Mutating a minibinder against a PqqD family protein

A threonine at the beginning of a helix marks this binding site, with a serine on one side and a valine on the other. Exposed leucines and scattered charges make up much of the surrounding surface. The target is a PqqD family protein from an Oscillospiraceae bacterium, possibly a single domain of it, and the binder is a helical minibinder of 93 residues. All structures here are models, so every effect on binding is a prediction and none is a measurement.

Target sequence: MHIKDGFTVKNLQGQMTVVAEKGIDNTIVLTETALFLWKMLENGNPTKSEMLNALLDNFEISTVLALGDIDVFLRTMRENGIIEE

Starting binder sequence: DFEDEILENLKKFLADFEELLVGWSPKKKEDYERLFSELFKKYFGNIENKEFLKAFEKFKDEALEAIKKAKTKEEAKKALDEFGRKIVKFLNQ

Folding the sequences together gives this model.
């Protein structure tokens, strides 16, 4: 899966935020784990299990919470047309 | 698709198991072996991948041994979480 062209992350008032480059008005504030997942998508085409393993290796987070964070992140990105398979 | 199915079912497996650890007791250790078996049938009973099933059994045995030795609910939850981590690492091989 990968990020479609036309989206970037900006620091808006101390919050890391996905913004559309074409001026699409929806913005999405990223949590610390969501920003980490975003950076993985920017630098490759990770699978869900690769994203999960990376969260578990880089955060003090349980497997259940990491799975929840990934599911919320991916649902949010898909609903807003930001990623594709 | 196989990975996505396993991860979705692993999430449900761990959530159901953790809910039962709310009432954790050292006297219930035989109940936890039965719980693993019941939840395996519920969430992984249709899996025919021999390598996955062999790994699952090994990680289950390790988790049950750690839960048996746990002195607190937090130690038992950590043992269950380690099981989940091992499944995830297996999927990335």
């Amino acid at each position: 899966m990968h990020i479609k062209d036309g989206f970037t992350v900006k620091n808006l008032q101390g919050q890391m935020t996905v913004v559309a480059e074409k001026g699409i008005d929806n913005t999405i504030v990223l949590t610390e784990t969501a920003l980490f997942l975003w950076k993985m998508l920017e630098n490759g085409n990770p699978t869900k299990s690769e994203m999960l393993n990376a969260l578990l290796d880089n955060f003090e987070i349980s497997t259940v919470l990491a799975l929840g964070d990934i599911d919320v992140f991916l649902r949010t990105m898909r609903e807003n047309g930001i990623i594709e398979e | 698709d196989f990975e996505d199915e396993i991860l979705e079912n692993l999430k449900k497996f761990l959530a159901d198991f953790e809910e039962l650890l709310v009432g954790w007791s050292p006297k219930k250790k035989e109940d936890y072996e039965r719980l693993f078996s019941e939840l395996f049938k519920k969430y992984f009973g249709n899996i025919e991948n021999k390598e996955f099933l062999k790994a699952f059994e090994k990680f289950k045995d390790e988790a049950l041994e750690a839960i048996k030795k746990a002195k607190t609910k937090e130690e038992a939850k950590k043992a269950l979480d380690e099981f989940g981590r091992k499944i995830v690492k297996f999927l990335n091989q």

The binder meets the target with helices 1 and 4. Its Asp81 hydrogen-bonds to that threonine, target Thr63, while its Leu7, Leu14 and Val88 supply nonpolar contacts. Each round mutates the best design so far and is compared with it. Mutations are always in the binder, and target residues are identified as such.

In round 1, Glu18→Arg + Asp81→Asn + Val88→Ile + Lys89→Leu is predicted to be strongly deleterious. The variant has no reliable placement on the target. Beforehand, Asp81 bonds to the backbone and side chain of target Thr63, and Val88 rests against target Leu52, Asn53 and Leu56, while Glu18 and Lys89 only graze the surface. A weaker acceptor at 81 or crowding at 88 could be responsible, but the effects cannot be separated.

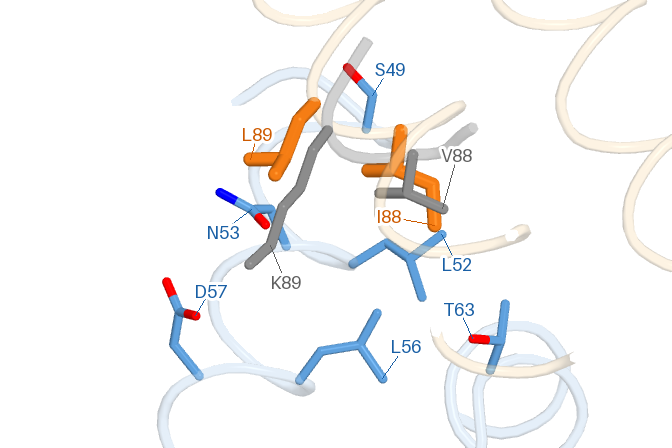
Val88→Ile and Lys89→Leu near target Leu52, Asn53, Leu56 and Asp57, with old side chains gray, new ones orange and target residues blue. Here and below, any dashes link polar atoms that lie close in one sampled model; a bond that most other predictions lack is treated as absent in the text.

Round 2 tests Ile87→Val, which is computed to be favorable. Neither side chain at this helix 4 position makes steady contact with the target, and binder Asn92 loses a hydrogen bond to target Ser49. The contacts do not explain the gain, though the smaller residue may alter packing within the binder. Val87 is carried forward.

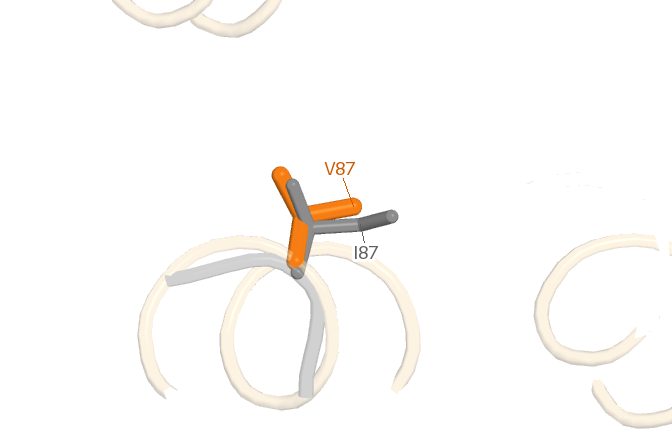
Ile87→Val, with no target residue close enough to draw.

Asn92→Trp, in round 3, gives a large predicted loss. Near the end of helix 4, Asn92 hydrogen-bonds to the backbone of target Ser49 and Glu50 and lies against target Asn53. With tryptophan, no dependable complex emerges. The bulky indole probably cannot fit where the small amide meets the target backbone.

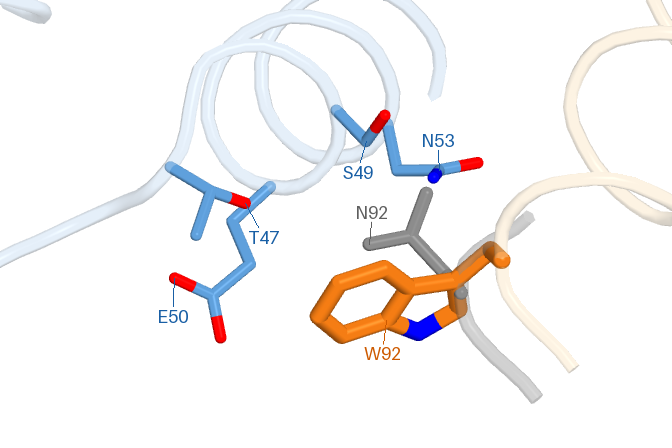
Asn92→Trp beside target Thr47, Ser49, Glu50 and Asn53.

In round 4, Glu75→Asp is predicted to be neutral. The mutation shortens an acidic side chain on helix 4 that has no lasting target contact in either form. It is not kept.

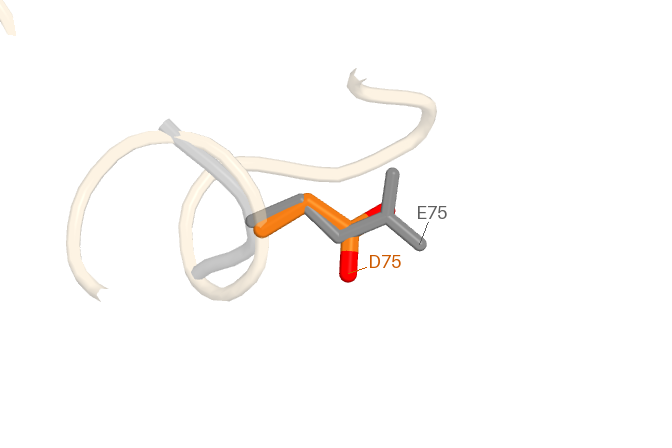
Glu75→Asp, with no target residue in range.

Glu3→Leu is also computed to be neutral, in round 5. Glu3, early in helix 1, hydrogen-bonds to target Ser49, whereas leucine finds no steady partner. That bond appears dispensable, and the best design so far is unchanged.

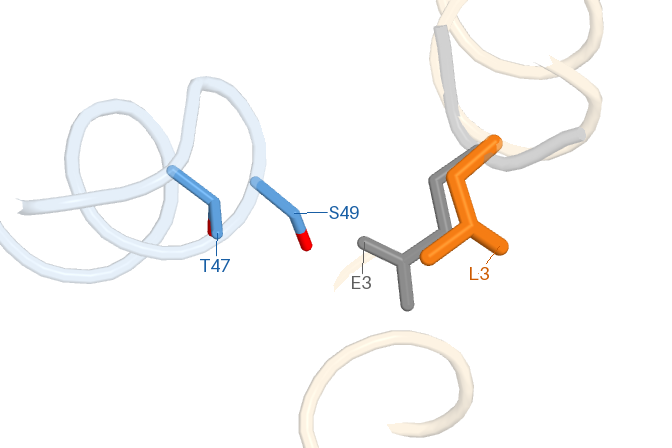
Glu3→Leu near target Thr47 and Ser49.

Round 6 combines Glu3→Lys + Lys11→Asn + Lys27→Met + Glu33→Met and is predicted to destabilize the complex severely. Position 11 on helix 1 stays against target Leu67, but its salt bridge to target Asp71 becomes a hydrogen bond. Binder Leu7 leaves target Leu67, and the bond to target Ser49 is lost at position 3 and regained at Asn92. Positions 27 and 33 remain off the interface. These modest shifts do not identify a cause for so large a loss.

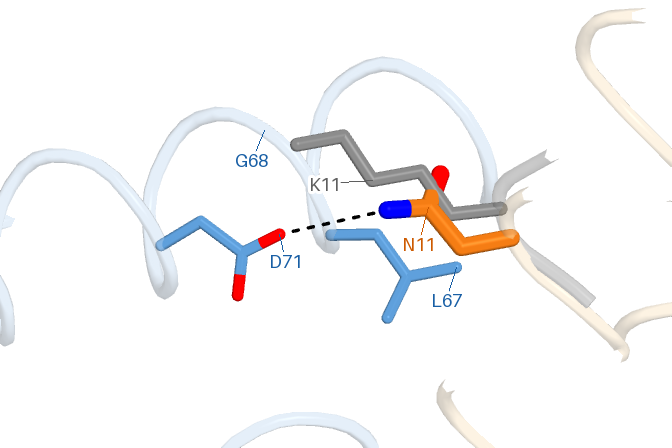
Lys11→Asn beside target Leu67, Gly68 and Asp71.

For round 7, Glu3→Thr + Leu7→Gln + Leu10→Tyr + Leu14→His is computed to be highly unfavorable. The original leucines form a nonpolar stripe along helix 1. Leu7 covers target Lys48, Ser49 and Leu67, Leu10 also meets target Leu67, and Leu14 sits on target Thr63 and Val64. The variant has no trustworthy binding pose. Placing polar or larger groups along this stripe plausibly disrupts it, although no single mutation can be blamed.

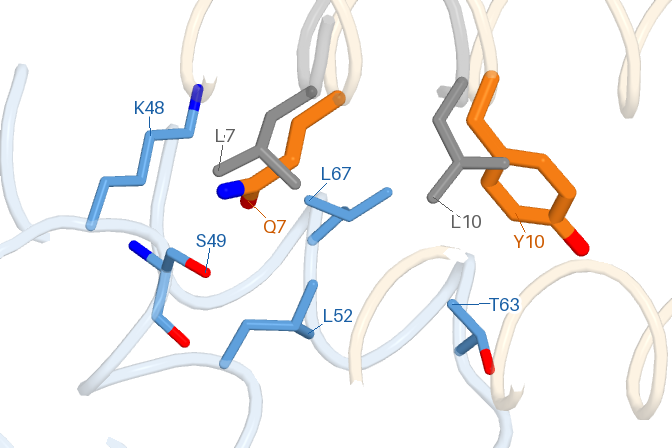
Leu7→Gln and Leu10→Tyr facing target Lys48, Ser49, Leu52, Thr63 and Leu67.

Gly84→Gln, in round 8, is predicted to be strongly deleterious. Gly84 lies on helix 4 between the contacting residues Asp81 and Val88, and just brushes target Thr63. The glutamine variant cannot be placed with confidence, which suggests that there is too little room here for a long side chain.

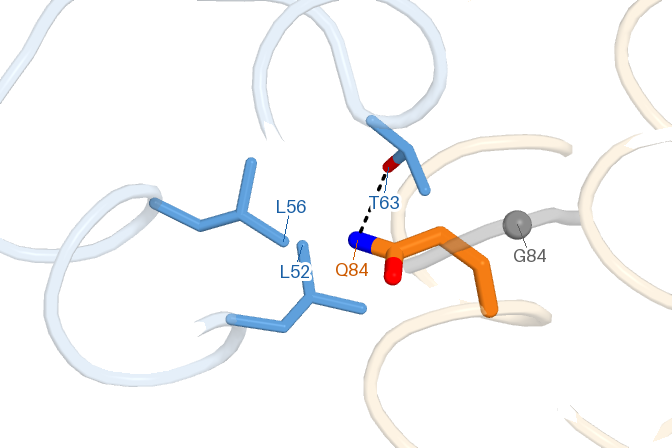
Gly84→Gln among target Leu52, Leu56 and Thr63.

In round 9, Lys11→Glu + Glu82→Thr + Gly84→Ala + Phe90→Tyr is predicted to be neutral. Ala84 settles against target Thr63, so a methyl group seems to fit. Glu11 still touches target Leu67, but puts a like charge near target Asp71 in place of the salt bridge. Binder Glu8 moves away from that aspartate, Leu7 loses target Leu67, and Asn92 replaces Glu3 in bonding to target Ser49. Positions 82 and 90 have no steady contacts. Gains and losses may cancel, and the set is not kept.

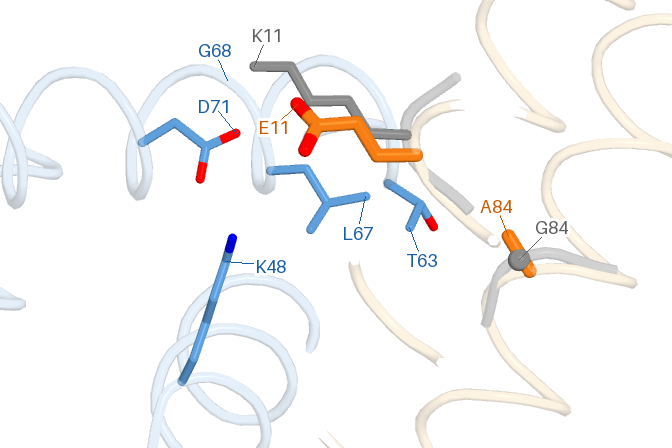
Lys11→Glu and Gly84→Ala with target Lys48, Thr63, Leu67 and Asp71.

Round 10 makes the single mutation Lys89→Glu, for a large predicted loss. On helix 4, Lys89 lightly touches target Asn53 and Asp57, while glutamate reaches only Asn53. Binder Val88 also loses its packing on target Leu56, although Asn92 regains its bond to target Ser49. The likely reason is electrostatic: the target aspartate attracts lysine and repels glutamate, even with little direct contact.

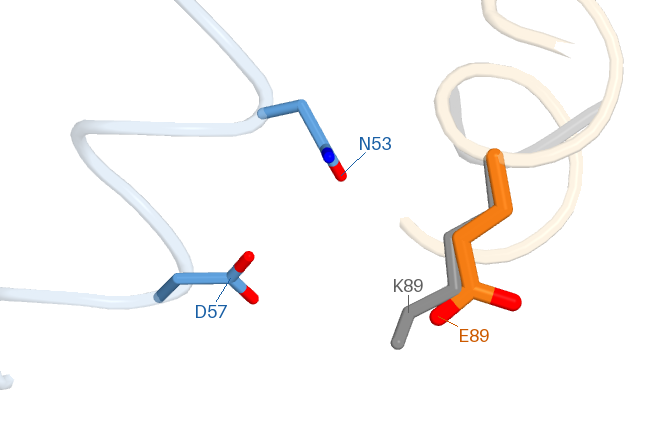
Lys89→Glu opposite target Asn53 and Asp57.

Glu3→Lys + Lys11→Glu + Lys29→Ala + Phe90→Arg, in round 11, is computed to be unfavorable. Lys3 only grazes target Ser49, and Glu11 again trades the salt bridge to target Asp71 for a like-charge approach. As in round 9, binder Leu7 leaves target Leu67 and Glu8 withdraws from target Asp71. Positions 29 and 90 stay off the interface, so the contacts hardly explain why the outcomes differ. Replacing a nonpolar ring with arginine might disturb the binder itself.

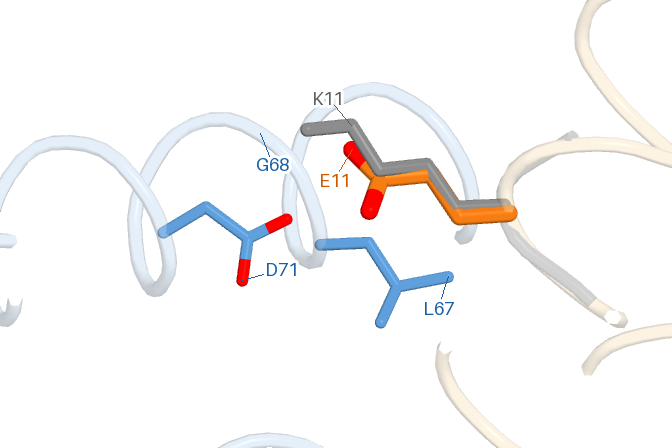
Lys11→Glu next to target Leu67, Gly68 and Asp71.

In round 12, Leu7→Val + Glu8→Asp + Lys11→Glu + Ser25→Asp is predicted to be beneficial. Val7 keeps its packing on target Lys48 and Ser49 but no longer reaches target Leu67. Asp8 forms a salt bridge with target Lys48, whereas Glu8 sat near the like charge of target Asp71. Glu11 pairs with the same lysine while remaining against target Leu67 and close to Asp71. Asp25, in a loop, has no steady contact.

Elsewhere, binder Asp4 gains a bond to the backbone of target Lys48, Glu18 packs on target Val64, and Asn92 takes over from Glu3 at target Ser49. Binder Leu10 loses target Leu67, and Arg85 loses its bond to the backbone of target Leu56. The acidic cluster around the lysine plausibly drives the gain. Glu11 made no such bridge in rounds 9 and 11, so its value seems to depend on its neighbors. All four mutations are carried forward.

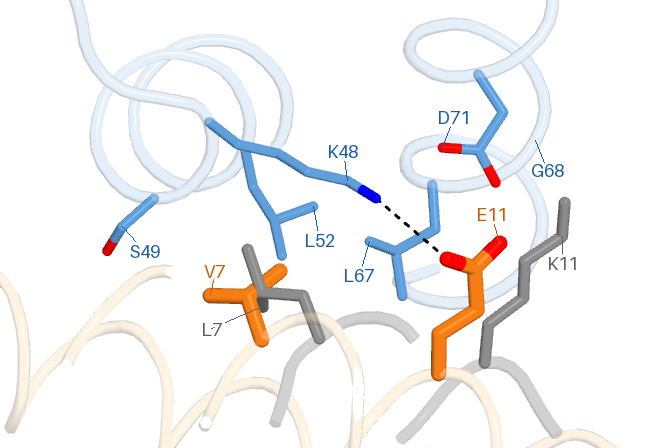
Leu7→Val and Lys11→Glu with target Lys48, Ser49, Leu67 and Asp71.

Round 13 introduces Val22→Lys, which is computed to be neutral. Neither residue at this late position of helix 1 engages the target, and valine stays.

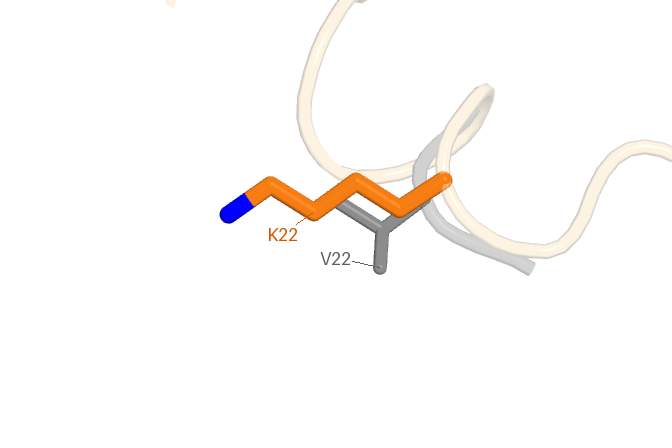
Val22→Lys, with no target residue near enough to show.

Glu3→Lys on its own, in round 14, brings no predicted gain or loss. Both side chains merely skim target Ser49, and binder Asp4 adds packing on target Lys48. As in round 5, position 3 appears permissive, and the mutation is not kept.

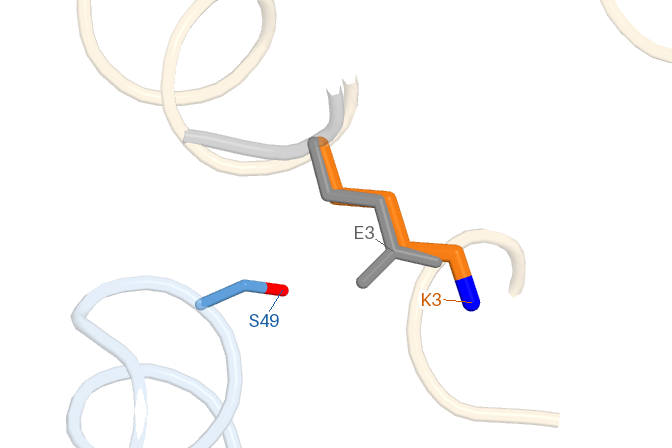
Glu3→Lys near target Ser49.

In round 15, Asp1→Asn + Glu11→Ile + Glu18→Val + Arg85→Asn is predicted to destabilize the complex greatly. No credible pose remains. Isoleucine cannot reproduce the salt bridge from Glu11 to target Lys48, and asparagine is probably too short to replace Arg85, which lies over target Leu56 and bonds to the backbone of target Ile61. The contact of Glu18 with target Val64 and the slight touch of Asp1 on target Thr47 are also affected, so the cause is unresolved.

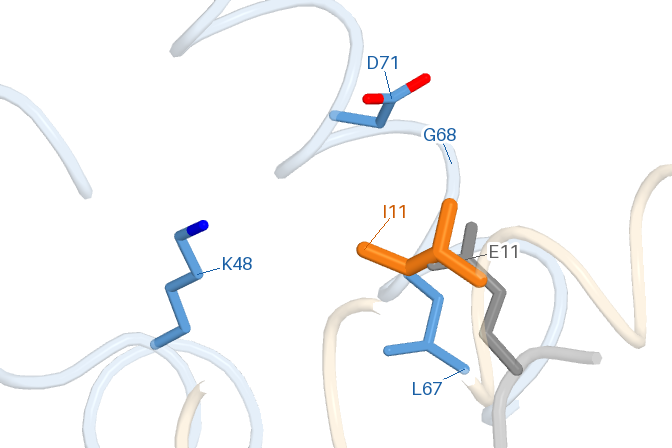
Glu11→Ile beside target Lys48, Leu67, Gly68 and Asp71.

Leu14→Gln + Asp81→His + Leu91→Tyr + Asn92→Arg, in round 16, is computed to be strongly unfavorable. This variant also lacks a reliable placement. It replaces Leu14, which packs on target Thr63 and Val64, along with Asp81 and Asn92, which hydrogen-bond to target Thr63 and Ser49 respectively. Leu91 had only a marginal contact with target Ser49. The result agrees with a need for a small residue at 92, but does not isolate it.

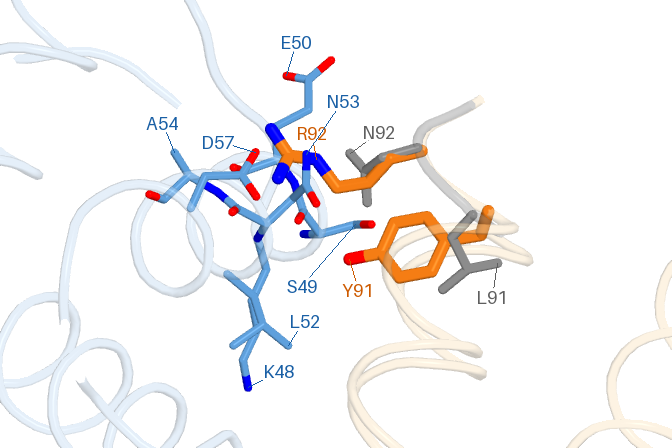
Asn92→Arg and Leu91→Tyr, overlaid on the earlier design's pose, near target Ser49, Glu50 and Asn53.

Round 17 tests Lys60→Arg, which is predicted to be neutral. The mutation preserves a positive charge on helix 3, where neither residue holds a target contact. Lysine is retained.

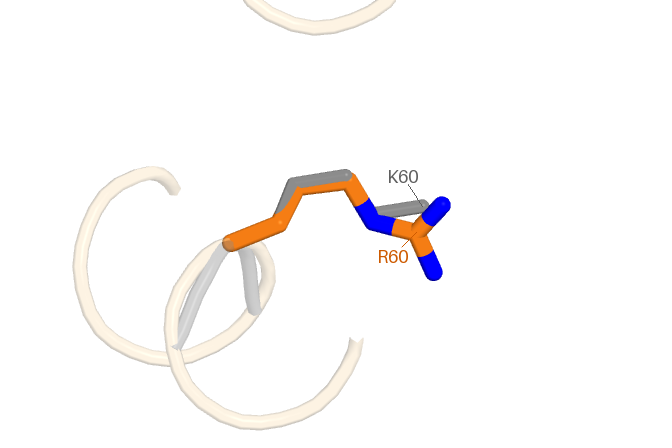
Lys60→Arg, with no target residue within drawing range.

In round 18, Glu33→Gln is likewise computed to be neutral. It removes a charge from helix 2, off the interface both before and after, and is not kept.

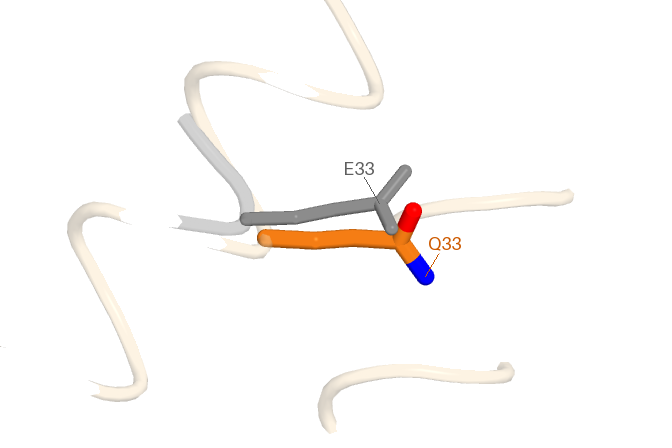
Glu33→Gln, with no target residue nearby.

The best design overall comes from round 12 and carries Leu7→Val + Glu8→Asp + Lys11→Glu + Ser25→Asp + Ile87→Val. It shows a large predicted gain over the start, and its interface is modeled with confidence. In that model, binder Lys89 hydrogen-bonds to target Asn53 and forms a salt bridge with target Asp57, in keeping with round 10.

Final binder sequence: DFEDEIVDNLEKFLADFEELLVGWDPKKKEDYERLFSELFKKYFGNIENKEFLKAFEKFKDEALEAIKKAKTKEEAKKALDEFGRKVVKFLNQ

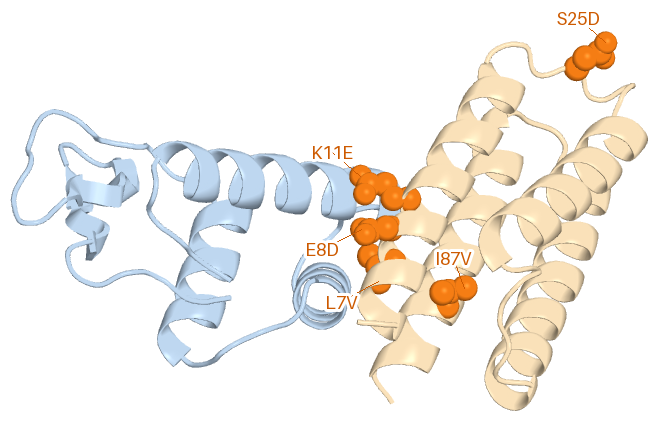
The final complex, with the target pale blue, the binder pale orange and side chains that differ from the start as orange spheres.

On binder helix 1, the predictions favor acidic residues at 4, 8 and 11 around target Lys48, a compact nonpolar residue at 7, and leucine at 14 against target Thr63 and Val64. On helix 4, they favor aspartate at 81 for target Thr63, arginine at 85 to reach the backbone of target Ile61, and valine at 88 against target Leu52 and Leu56. These preferences rest on modeled contacts and combined mutations, so their individual weights are uncertain.

Single mutations give firmer predictions. They favor a very small residue at 84, lysine at 89 opposite target Asp57, asparagine at 92 against the backbone of target Ser49, and valine at 87 just off the interface. Positions 3, 22, 33, 60 and 75 tolerate the substitutions tested singly. The changes to avoid, by these predictions, are bulk at 84 or 92, a negative charge at 89, and wholesale polar replacement of the nonpolar stripe on helix 1.